Mutating an antibody Fv against a DUF3892 domain-containing protein

The starting design is an antibody Fv that sits against a helix and the neighboring strands of its target, a DUF3892 domain-containing protein. Every structure and binding outcome here comes from computation, not measurement.

Target: MAKWADYGISAVRYNAAHTHINRVRAHPDNGDTIGAAVEYERAVIVKAIKDGYSFITIVSSGGNWQKGQPVYIIKVNGVEYIKTVDNGKEQDNLENLPEF

Starting design: VH: EVQLVESGGGLVQPGGSLRLSCAASGFTFSNYSMNWVRQAPGKGLEWVGEIKGIYNRYTTHYAESVKGRFTISRDDSKNSLYLQMNSLKTEDTAVYYCARLVKVASYLPGYPVKESPWGQGTTVTVSS VL: DIVMTQTPLSLSVTPGQPASISCKSSQSLLDEFGVQRLNWVLQKPGQSPQRLIYEASNRDSGVPDRFSGSGSGTDFTLKISRVEAEDVGVYYCMQSKDLPTFGQGTKLEIK

Co-folded model of the target and the binder:
């Protein structure tokens, strides 16, 4: 089974205004398995993407992980956001991932 | 097998232009930032610039010595990296390497240590 | 730009003897997550460069354990405990804290 990315993000915690991510729950993608979750602050994810590591959202379904969407650094009006889609909005957005 | 193969080097007069290519194989090219590094005759290595992969939206960065004169591009459908060199100077004479200069993310548990392959180089000579 | 300074620029070593190469940076290579962004790269005669050491002290896959890196901040050292004929080439330190820059290189030769 081929890897989807270097890491999969399974859950997200936004700030109160829901404009920026504070933390994520991410797992190493080992190819055949998805490893144990670790919580990371937003800054760690941004640096890892800039350092050349790939992230994808993952969703648990039927006891198995399902491939989601790639996570990008996207600039809107000069500010960097982490998003799965280039929608022009001034906010982080990892779609409908569970919040914790 | 990961391979990087440069081409397009040659002799050009000062003020001229030249386009280098780098053919990549053995990895998912679109995922990776790609770099140009050069080595003048008898001298050390000098970073020229980079183009990020798809997850960083293909942003580019350049060494100050080439900014405004060189343009890095890529065609992921052809697994190819390019360097367009304009307004060439004699000090641009060098062997040009394409390379994958990966930073290791040891701050992440379970980080993969990714290979940092280099091509064999192509020679550019800028001379009257 | 972060300036990288290597010493010596040339070494001539009897096989089996140790070698040591110093690299100094114009500013700290410690990044915001505590990683020393210093790499060692070897270019053997007629070959492309290859990474030997990443994060100041970690050997890349397949690199013999006679190679060791150390240091932090602005001062770094590459040591070869027992030089072999296959170790000839030019050794570069390279920082990756910012846009990459290389030291001048240290040419290692066998006496």
């Amino acid at each position: 089974m081929a890897k989807w990315a270097d890491y999969g993000i399974s859950a997200v915690r936004y700030n109160a205004a829901h404009t920026h991510i504070n933390r994520v729950r991410a797992h190493p993608d080992n190819g055949d398995t998805i490893g144990a979750a670790v919580e990371y602050e937003r800054a760690v994810i941004v640096k890892a993407i800039k350092d050349g590591y790939s992230f994808i959202t993952i969703v648990s379904s039927g006891g198995n992980w399902q491939k989601g969407q790639p996570v990008y650094i996207i600039k809107v009006n000069g500010v960097e956001y982490i998003k799965t889609v280039d929608n022009g909005k001034e906010q982080d957005n990892l779609e409908n991932l569970p919040e914790f | 097998e990961v391979q990087l193969v440069e081409s397009g080097g040659g002799l050009v007069q000062p003020g001229g232009s030249l386009r280098l290519s780098c053919a990549a194989s053995g990895f998912t090219f679109s995922n990776y930032s790609m770099n140009w590094v050069r080595q003048a005759p008898g001298k050390g290595l000098e970073w020229v610039g980079e183009i990020k992969g798809i997850y960083n939206r293909y942003t580019t960065h350049y060494a100050e010595s080439v900014k405004g004169r060189f343009t890095i591009s890529r065609d992921d459908s052809k697994n190819s990296l390019y360097l367009q060199m304009n307004s060439l100077k004699t000090e641009d004479t060098a062997v040009y390497y394409c390379a994958r200069l990966v930073k290791v993310a040891s701050y992440l548990p379970g980080y993969p240590v990714k290979e940092s392959p280099w091509g064999q180089g192509t020679t550019v000579t800028v001379s009257s | 730009d972060i300036v990288m300074t290597q010493t010596p620029l040339s070494l001539s070593v009897t096989p089996g003897q140790p070698a040591s190469i110093s690299c100094k940076s114009s500013q700290s290579l410690l990044d915001e997550f505590g990683v020393q962004r210093l790499n060692w790269v070897l270019q053997k005669p007629g070959q492309s460069p290859q990474r030997l050491i990443y994060e100041a002290s970690n050997r890349d896959s397949g690199v013999p354990d006679r190679f060791s890196g150390s240091g932090s901040g602005t001062d770094f050292t590459l040591k070869i405990s027992r030089v072999e004929a296959e170790d000839v080439g030019v050794y570069y330190c390279m920082q990756s804290k910012d846009l990459p820059t290389f030291g001048q290189g240290t040419k290692l030769e066998i006496k």

Numbering is sequential along each chain, and residues without a VH or VL label belong to the target. CDR-H3 stretches from the helix, around Lys47 and Asp51, across Tyr53 to Tyr7 and Tyr40. CDR-H2 meets the strand bearing Tyr72 and Ile73, while CDR-L1 gathers around Lys47.

What does VH Ser33Phe do in CDR-H1?

Prediction: Predicted affinity increases, and this mutant becomes the running best. Serine makes no steady target contact, whereas phenylalanine rests against Lys50, Asp51 and Gly52 at the end of the helix. The ring probably covers surface that serine cannot reach.

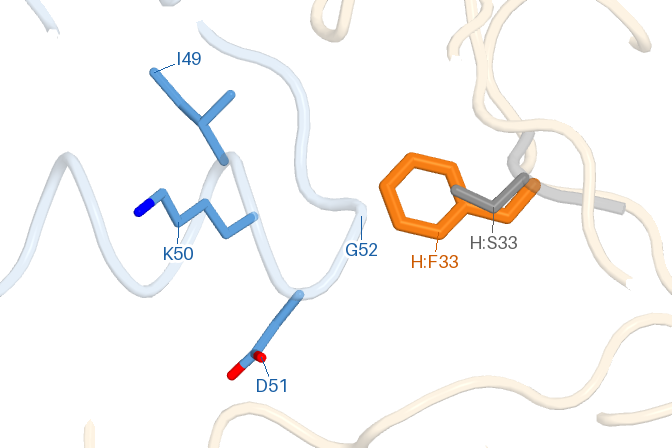
VH Ser33Phe beside target Lys50, Asp51 and Gly52, with the old side chain gray, the new one orange and target residues blue. These views use one predicted model apiece and draw its polar contacts as dashes; the text follows the consensus of the predictions, so the two can differ.

What happens with VH Leu108Tyr/VL Asp31Gln?

Prediction: Predicted affinity decreases sharply. The CDR-H3 leucine lies against Tyr7 and Tyr40, and the CDR-L1 aspartate forms a salt bridge with Lys47. The mutant cannot be placed reliably on the target, and either added bulk or lost charge could be responsible.

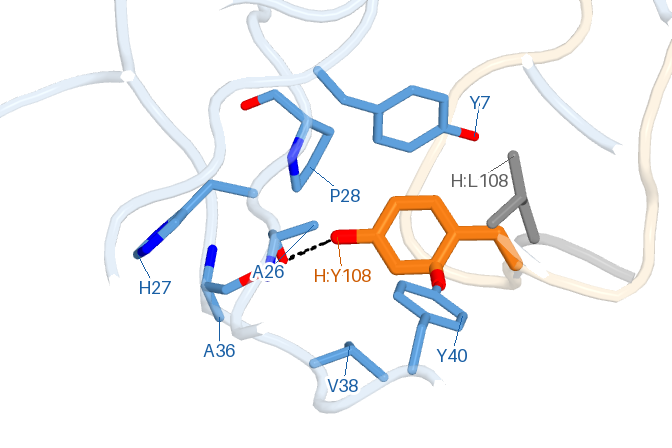
VH Leu108Tyr near target Tyr7, Val38 and Tyr40.

How does VH Phe33Tyr/Ala105Glu fare?

Prediction: The pair is predicted to be very damaging, and no dependable binding arrangement emerges. It adds a hydroxyl to the ring at the helix end and a charge where the CDR-H3 alanine touches Tyr53. Their effects cannot be separated.

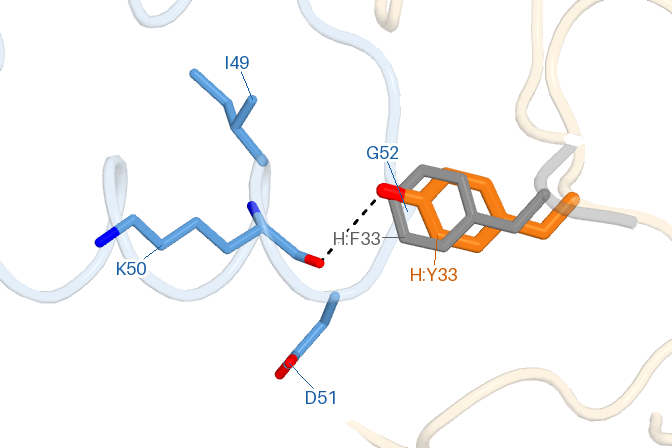
VH Phe33Tyr near target Lys50, Asp51 and Gly52.

What about VH Leu108Asp?

Prediction: Predicted affinity is far lower, and the Fv's placement is uncertain. Leucine offers a nonpolar surface to the rings of Tyr7 and Tyr40, where a short, charged side chain is probably costly to bury.

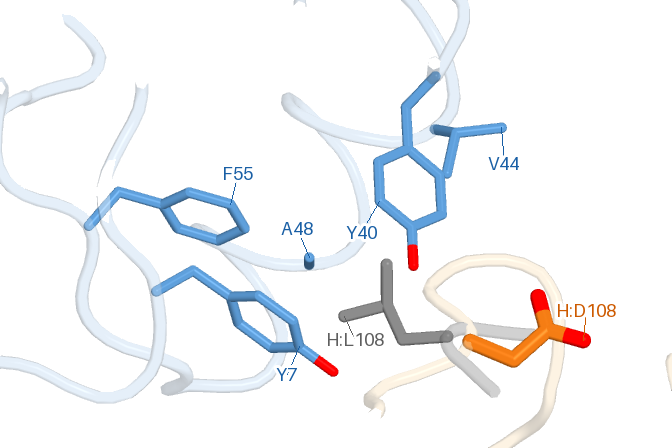
VH Leu108Asp near target Tyr7, Tyr40 and Val44.

What follows from VH Tyr111Gly in CDR-H3?

Prediction: The predicted effect is negative. Tyrosine hydrogen-bonds to Asp6 and leans on Asp6, Tyr7 and Tyr53, while glycine offers only a backbone hydrogen bond to Tyr7. VH Lys103 also loses its salt bridge with Asp51, suggesting that the ring helps organize the loop.

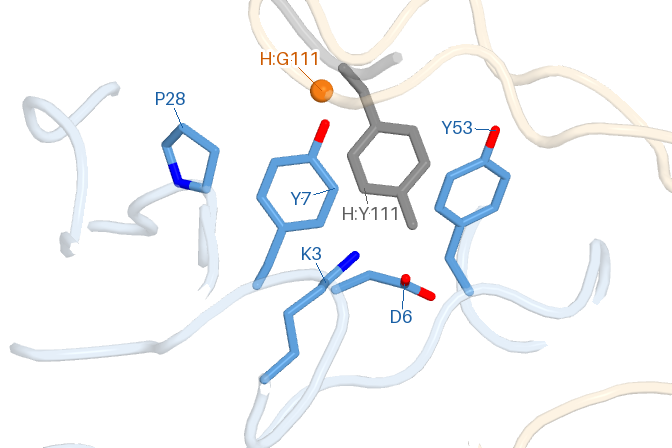
VH Tyr111Gly near target Asp6, Tyr7 and Tyr53.

How does VH Lys114Tyr/VL Ser96Asp compare with the running best?

Prediction: It is predicted to be advantageous, and both mutations are carried forward. In CDR-H3, tyrosine trades lysine's salt bridge with Asp6 for hydrogen bonds to Lys3 and Asp6, while staying against Tyr53. VL position 96, in CDR-L3, has no steady target contact before or after. The visible changes center on the tyrosine, but neither mutation is tested alone.

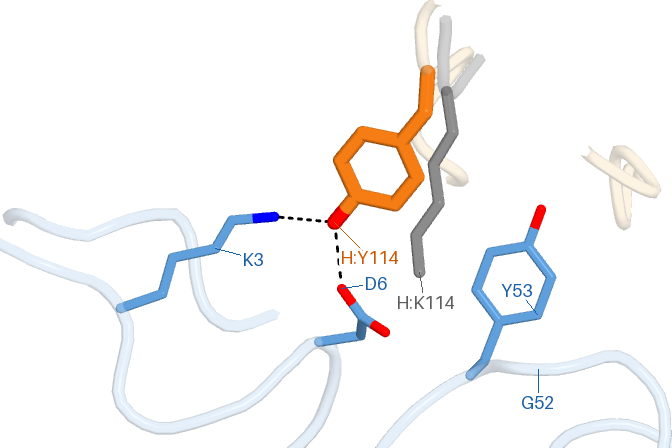
VH Lys114Tyr near target Lys3, Asp6 and Tyr53.

What is the effect of VH Phe33Leu?

Prediction: Predicted affinity decreases. Leucine fails to hold the ring's contacts with Lys50, Asp51 and Gly52. Being nonpolar seems insufficient here without phenylalanine's reach and flat face.

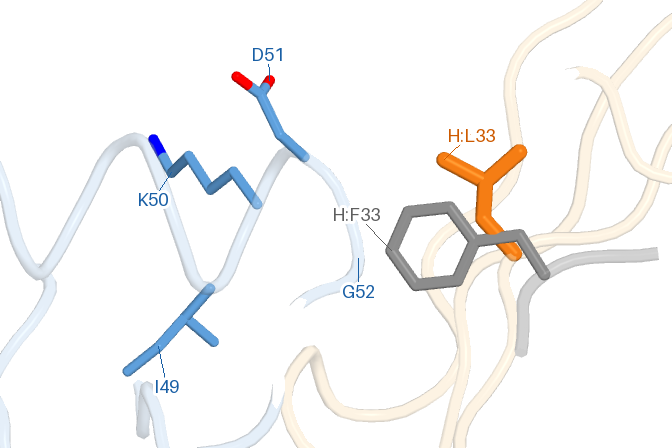
VH Phe33Leu beside target Lys50, Asp51 and Gly52.

What does VH Tyr55Gln do in CDR-H2?

Prediction: It is predicted to be tolerated, and the running best stays. Like tyrosine, glutamine touches Ser54, Pro70 and Tyr72 and bonds backbone to backbone with Ile73. It also reaches Val71 and hydrogen-bonds to the Phe55 backbone, with no evident net benefit.

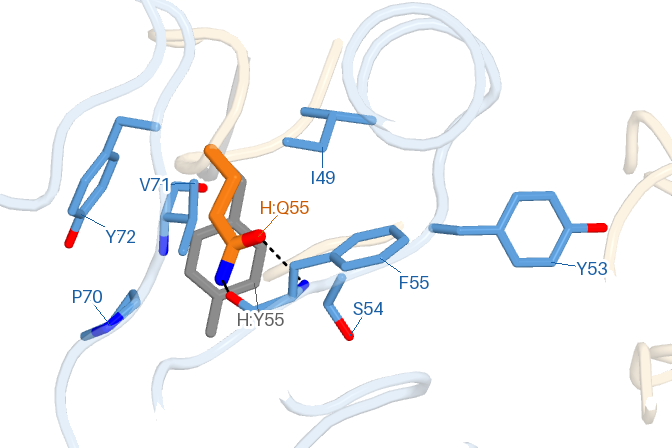
VH Tyr55Gln among target Ser54, Phe55, Pro70 and Tyr72.

And VH Tyr55Ser?

Prediction: Predicted affinity is about the same, and the mutation is not kept. Serine gives up the ring's packing but retains the backbone bond with Ile73, so the main chain may matter more than the side chain here.

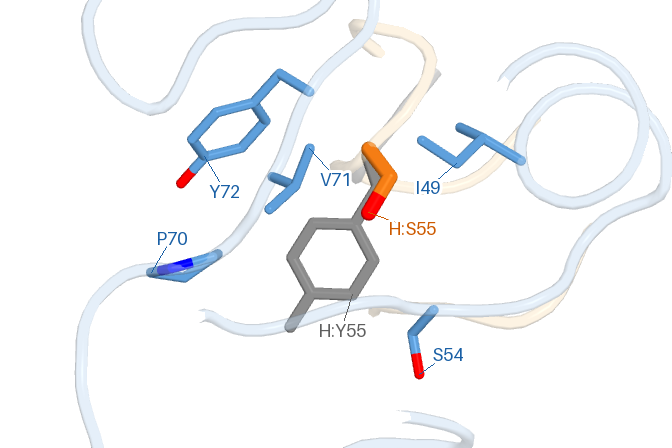
VH Tyr55Ser near target Ser54, Pro70 and Tyr72.

How does VH Ala105Tyr turn out?

Prediction: The predicted effect is strongly negative. Alanine touches only Tyr53, while tyrosine also reaches Lys47 and hydrogen-bonds to Asp51. However, VH Tyr107 leaves Lys47 and VH Tyr55 loses its backbone bond with Ile73. The ring may make its contacts by displacing other parts of the Fv.

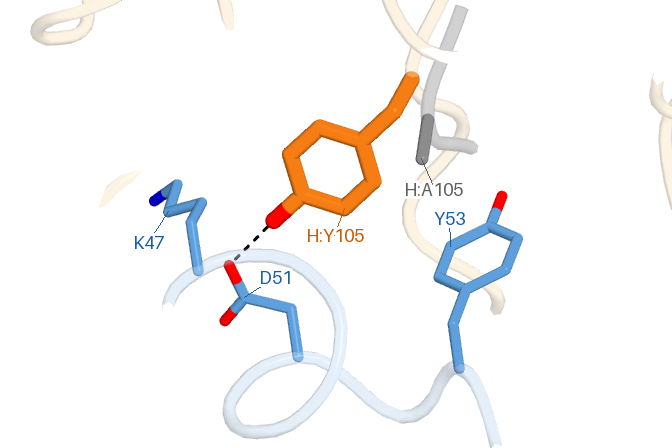
VH Ala105Tyr near target Lys47, Asp51 and Tyr53.

What comes of VH Val102Tyr in CDR-H3?

Prediction: Predicted affinity is much lower. Valine only grazes Tyr53, whereas tyrosine presses against it and forms a hydrogen bond. The bond between VH Tyr55 and Ile73 disappears again, along with some CDR-H3 packing against Asp6 and Tyr7, so the extra bulk probably shifts the fit.

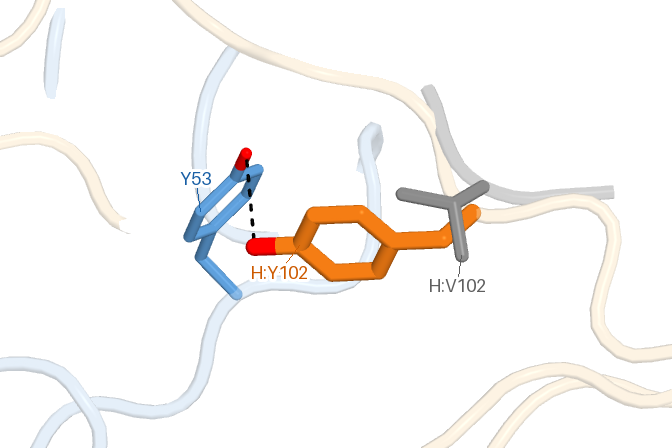
VH Val102Tyr beside target Tyr53.

What happens with VH Pro109Glu in CDR-H3?

Prediction: Predicted affinity is higher, making this the running best. Glutamate loses proline's packing against Tyr7 and Tyr40 but still touches Val38, and its backbone now hydrogen-bonds to Tyr40 as well as Tyr7. VH Leu108 regains contact with Tyr40. Replacing proline frees a backbone NH and relaxes the loop, which may matter more than the charge.

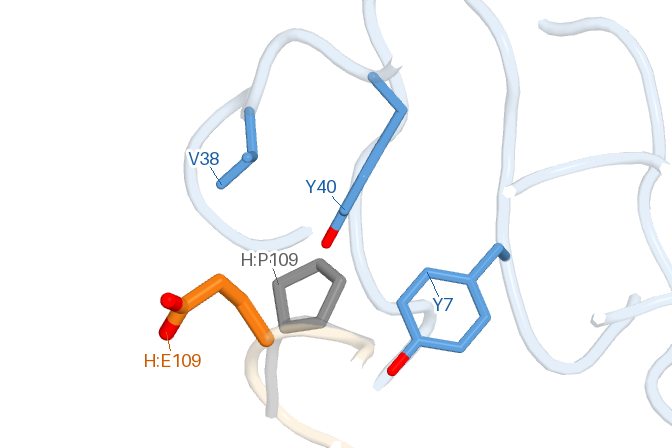
VH Pro109Glu near target Tyr7, Val38 and Tyr40.

How does VH Lys103Tyr fare in CDR-H3?

Prediction: It is predicted to be damaging. Tyrosine still touches Asp51 and keeps the backbone hydrogen bond to Tyr53, but cannot reproduce lysine's salt bridge with Asp51. VL Arg37 pairs with that aspartate instead, apparently without making up the loss.

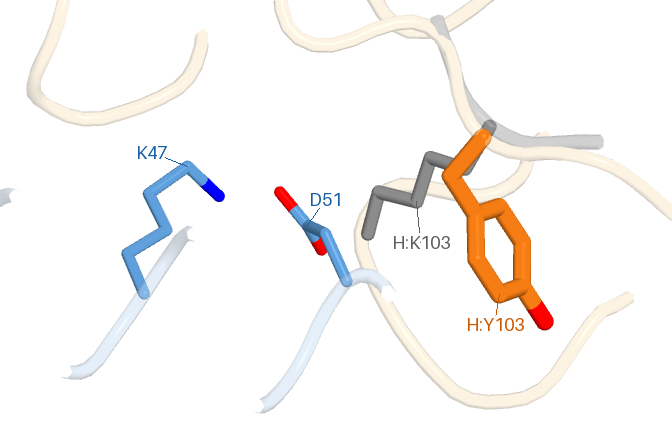
VH Lys103Tyr near target Lys47 and Asp51.

What about VH Asn56Ile/Ala105Leu?

Prediction: Predicted affinity decreases. In CDR-H2, isoleucine exchanges asparagine's hold on Ile49 for contacts with Lys50 and Ile73. Leucine reaches beyond Tyr53 to Ala48 and Asp51, while VH Tyr107 loses Lys47 and Ala48. Crowding by leucine would echo VH Ala105Tyr, though this pair cannot isolate the cause.

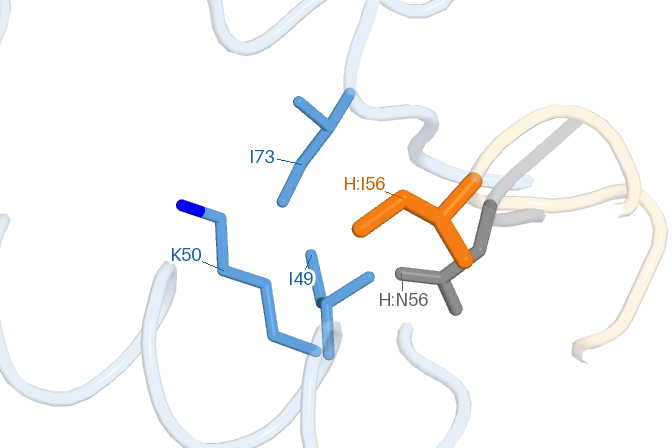
VH Asn56Ile near target Ile49, Lys50 and Ile73.

What does VH Tyr55Phe/Arg57Gly do in CDR-H2?

Prediction: The predicted effect is neutral, leaving the running best in place. Phenylalanine preserves tyrosine's contacts, and glycine removes an arginine that by now only brushes Ile73, Ile74 and Lys75. Both the hydroxyl and the arginine side chain appear dispensable.

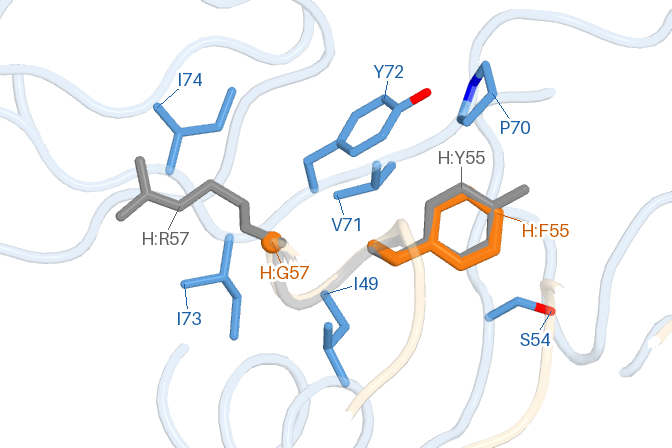
VH Tyr55Phe/Arg57Gly near target Ser54, Pro70, Tyr72 and Ile73.

What is the effect of VH Lys103Leu?

Prediction: Predicted affinity decreases greatly. The backbone hydrogen bond to Tyr53 survives, but both the salt bridge and the packing with Asp51 are gone. Tyrosine retains that packing, which may explain its smaller penalty.

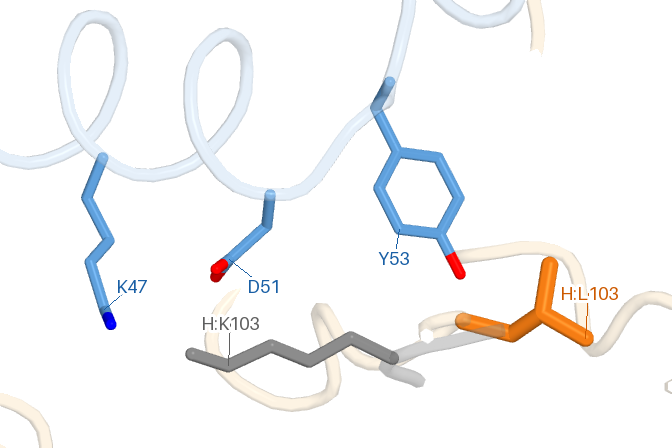
VH Lys103Leu near target Lys47, Asp51 and Tyr53.

How does VH Asn56Val compare?

Prediction: It is predicted to be tolerated, but is not carried forward. Valine loses asparagine's hydrogen bond to the Ile49 backbone, stays against that residue and also meets Lys50 and Ile73. The added packing plausibly offsets the lost bond.

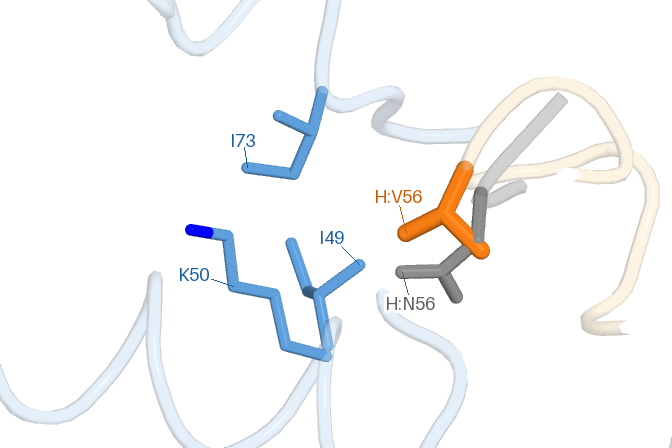
VH Asn56Val beside target Ile49, Lys50 and Ile73.

The overall best design carries VH Ser33Phe/Pro109Glu/Lys114Tyr and VL Ser96Asp. Its predicted affinity is far higher than the starting design's, and its interface is modelled with confidence.

Final design: VH: EVQLVESGGGLVQPGGSLRLSCAASGFTFSNYFMNWVRQAPGKGLEWVGEIKGIYNRYTTHYAESVKGRFTISRDDSKNSLYLQMNSLKTEDTAVYYCARLVKVASYLEGYPVYESPWGQGTTVTVSS VL: DIVMTQTPLSLSVTPGQPASISCKSSQSLLDEFGVQRLNWVLQKPGQSPQRLIYEASNRDSGVPDRFSGSGSGTDFTLKISRVEAEDVGVYYCMQDKDLPTFGQGTKLEIK

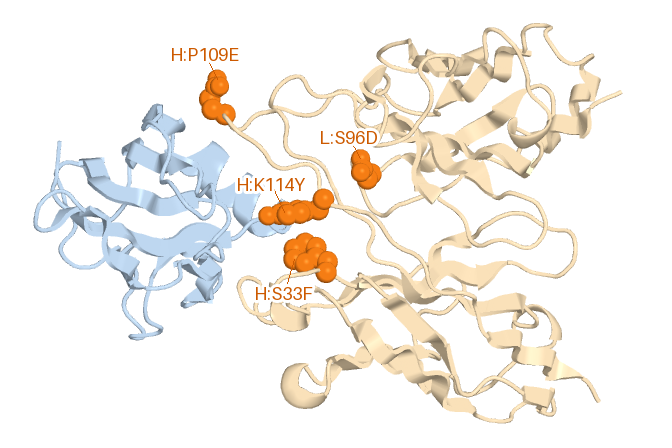
The whole final complex, with the target pale blue, the binder pale orange and side chains that differ from the start as orange spheres.

Against this target, the predictions favor phenylalanine at VH 33 to cover the helix end, lysine at VH 103 to pair with Asp51, and leucine at VH 108 against Tyr7 and Tyr40. They prefer glutamate to proline at VH 109 and tyrosine to glycine at VH 111. Tyrosine at VH 114, facing Lys3 and Asp6, is favored together with VL Asp96. In the model, VH Tyr107 and VL Phe33 lay aromatic rings along the helix while VL Asp31 and VL Glu32 balance the charge of Lys47, although none of these is mutated alone.

CDR-H2 appears more forgiving: VH 55 accepts varied side chains that preserve its backbone bond with Ile73, and VH 56 accepts valine. The predictions argue against bulky residues at VH 102 and VH 105, aspartate at VH 108, and removing the positive charge at VH 103. They also disfavor gaining local contacts at the expense of the surrounding loops' fit.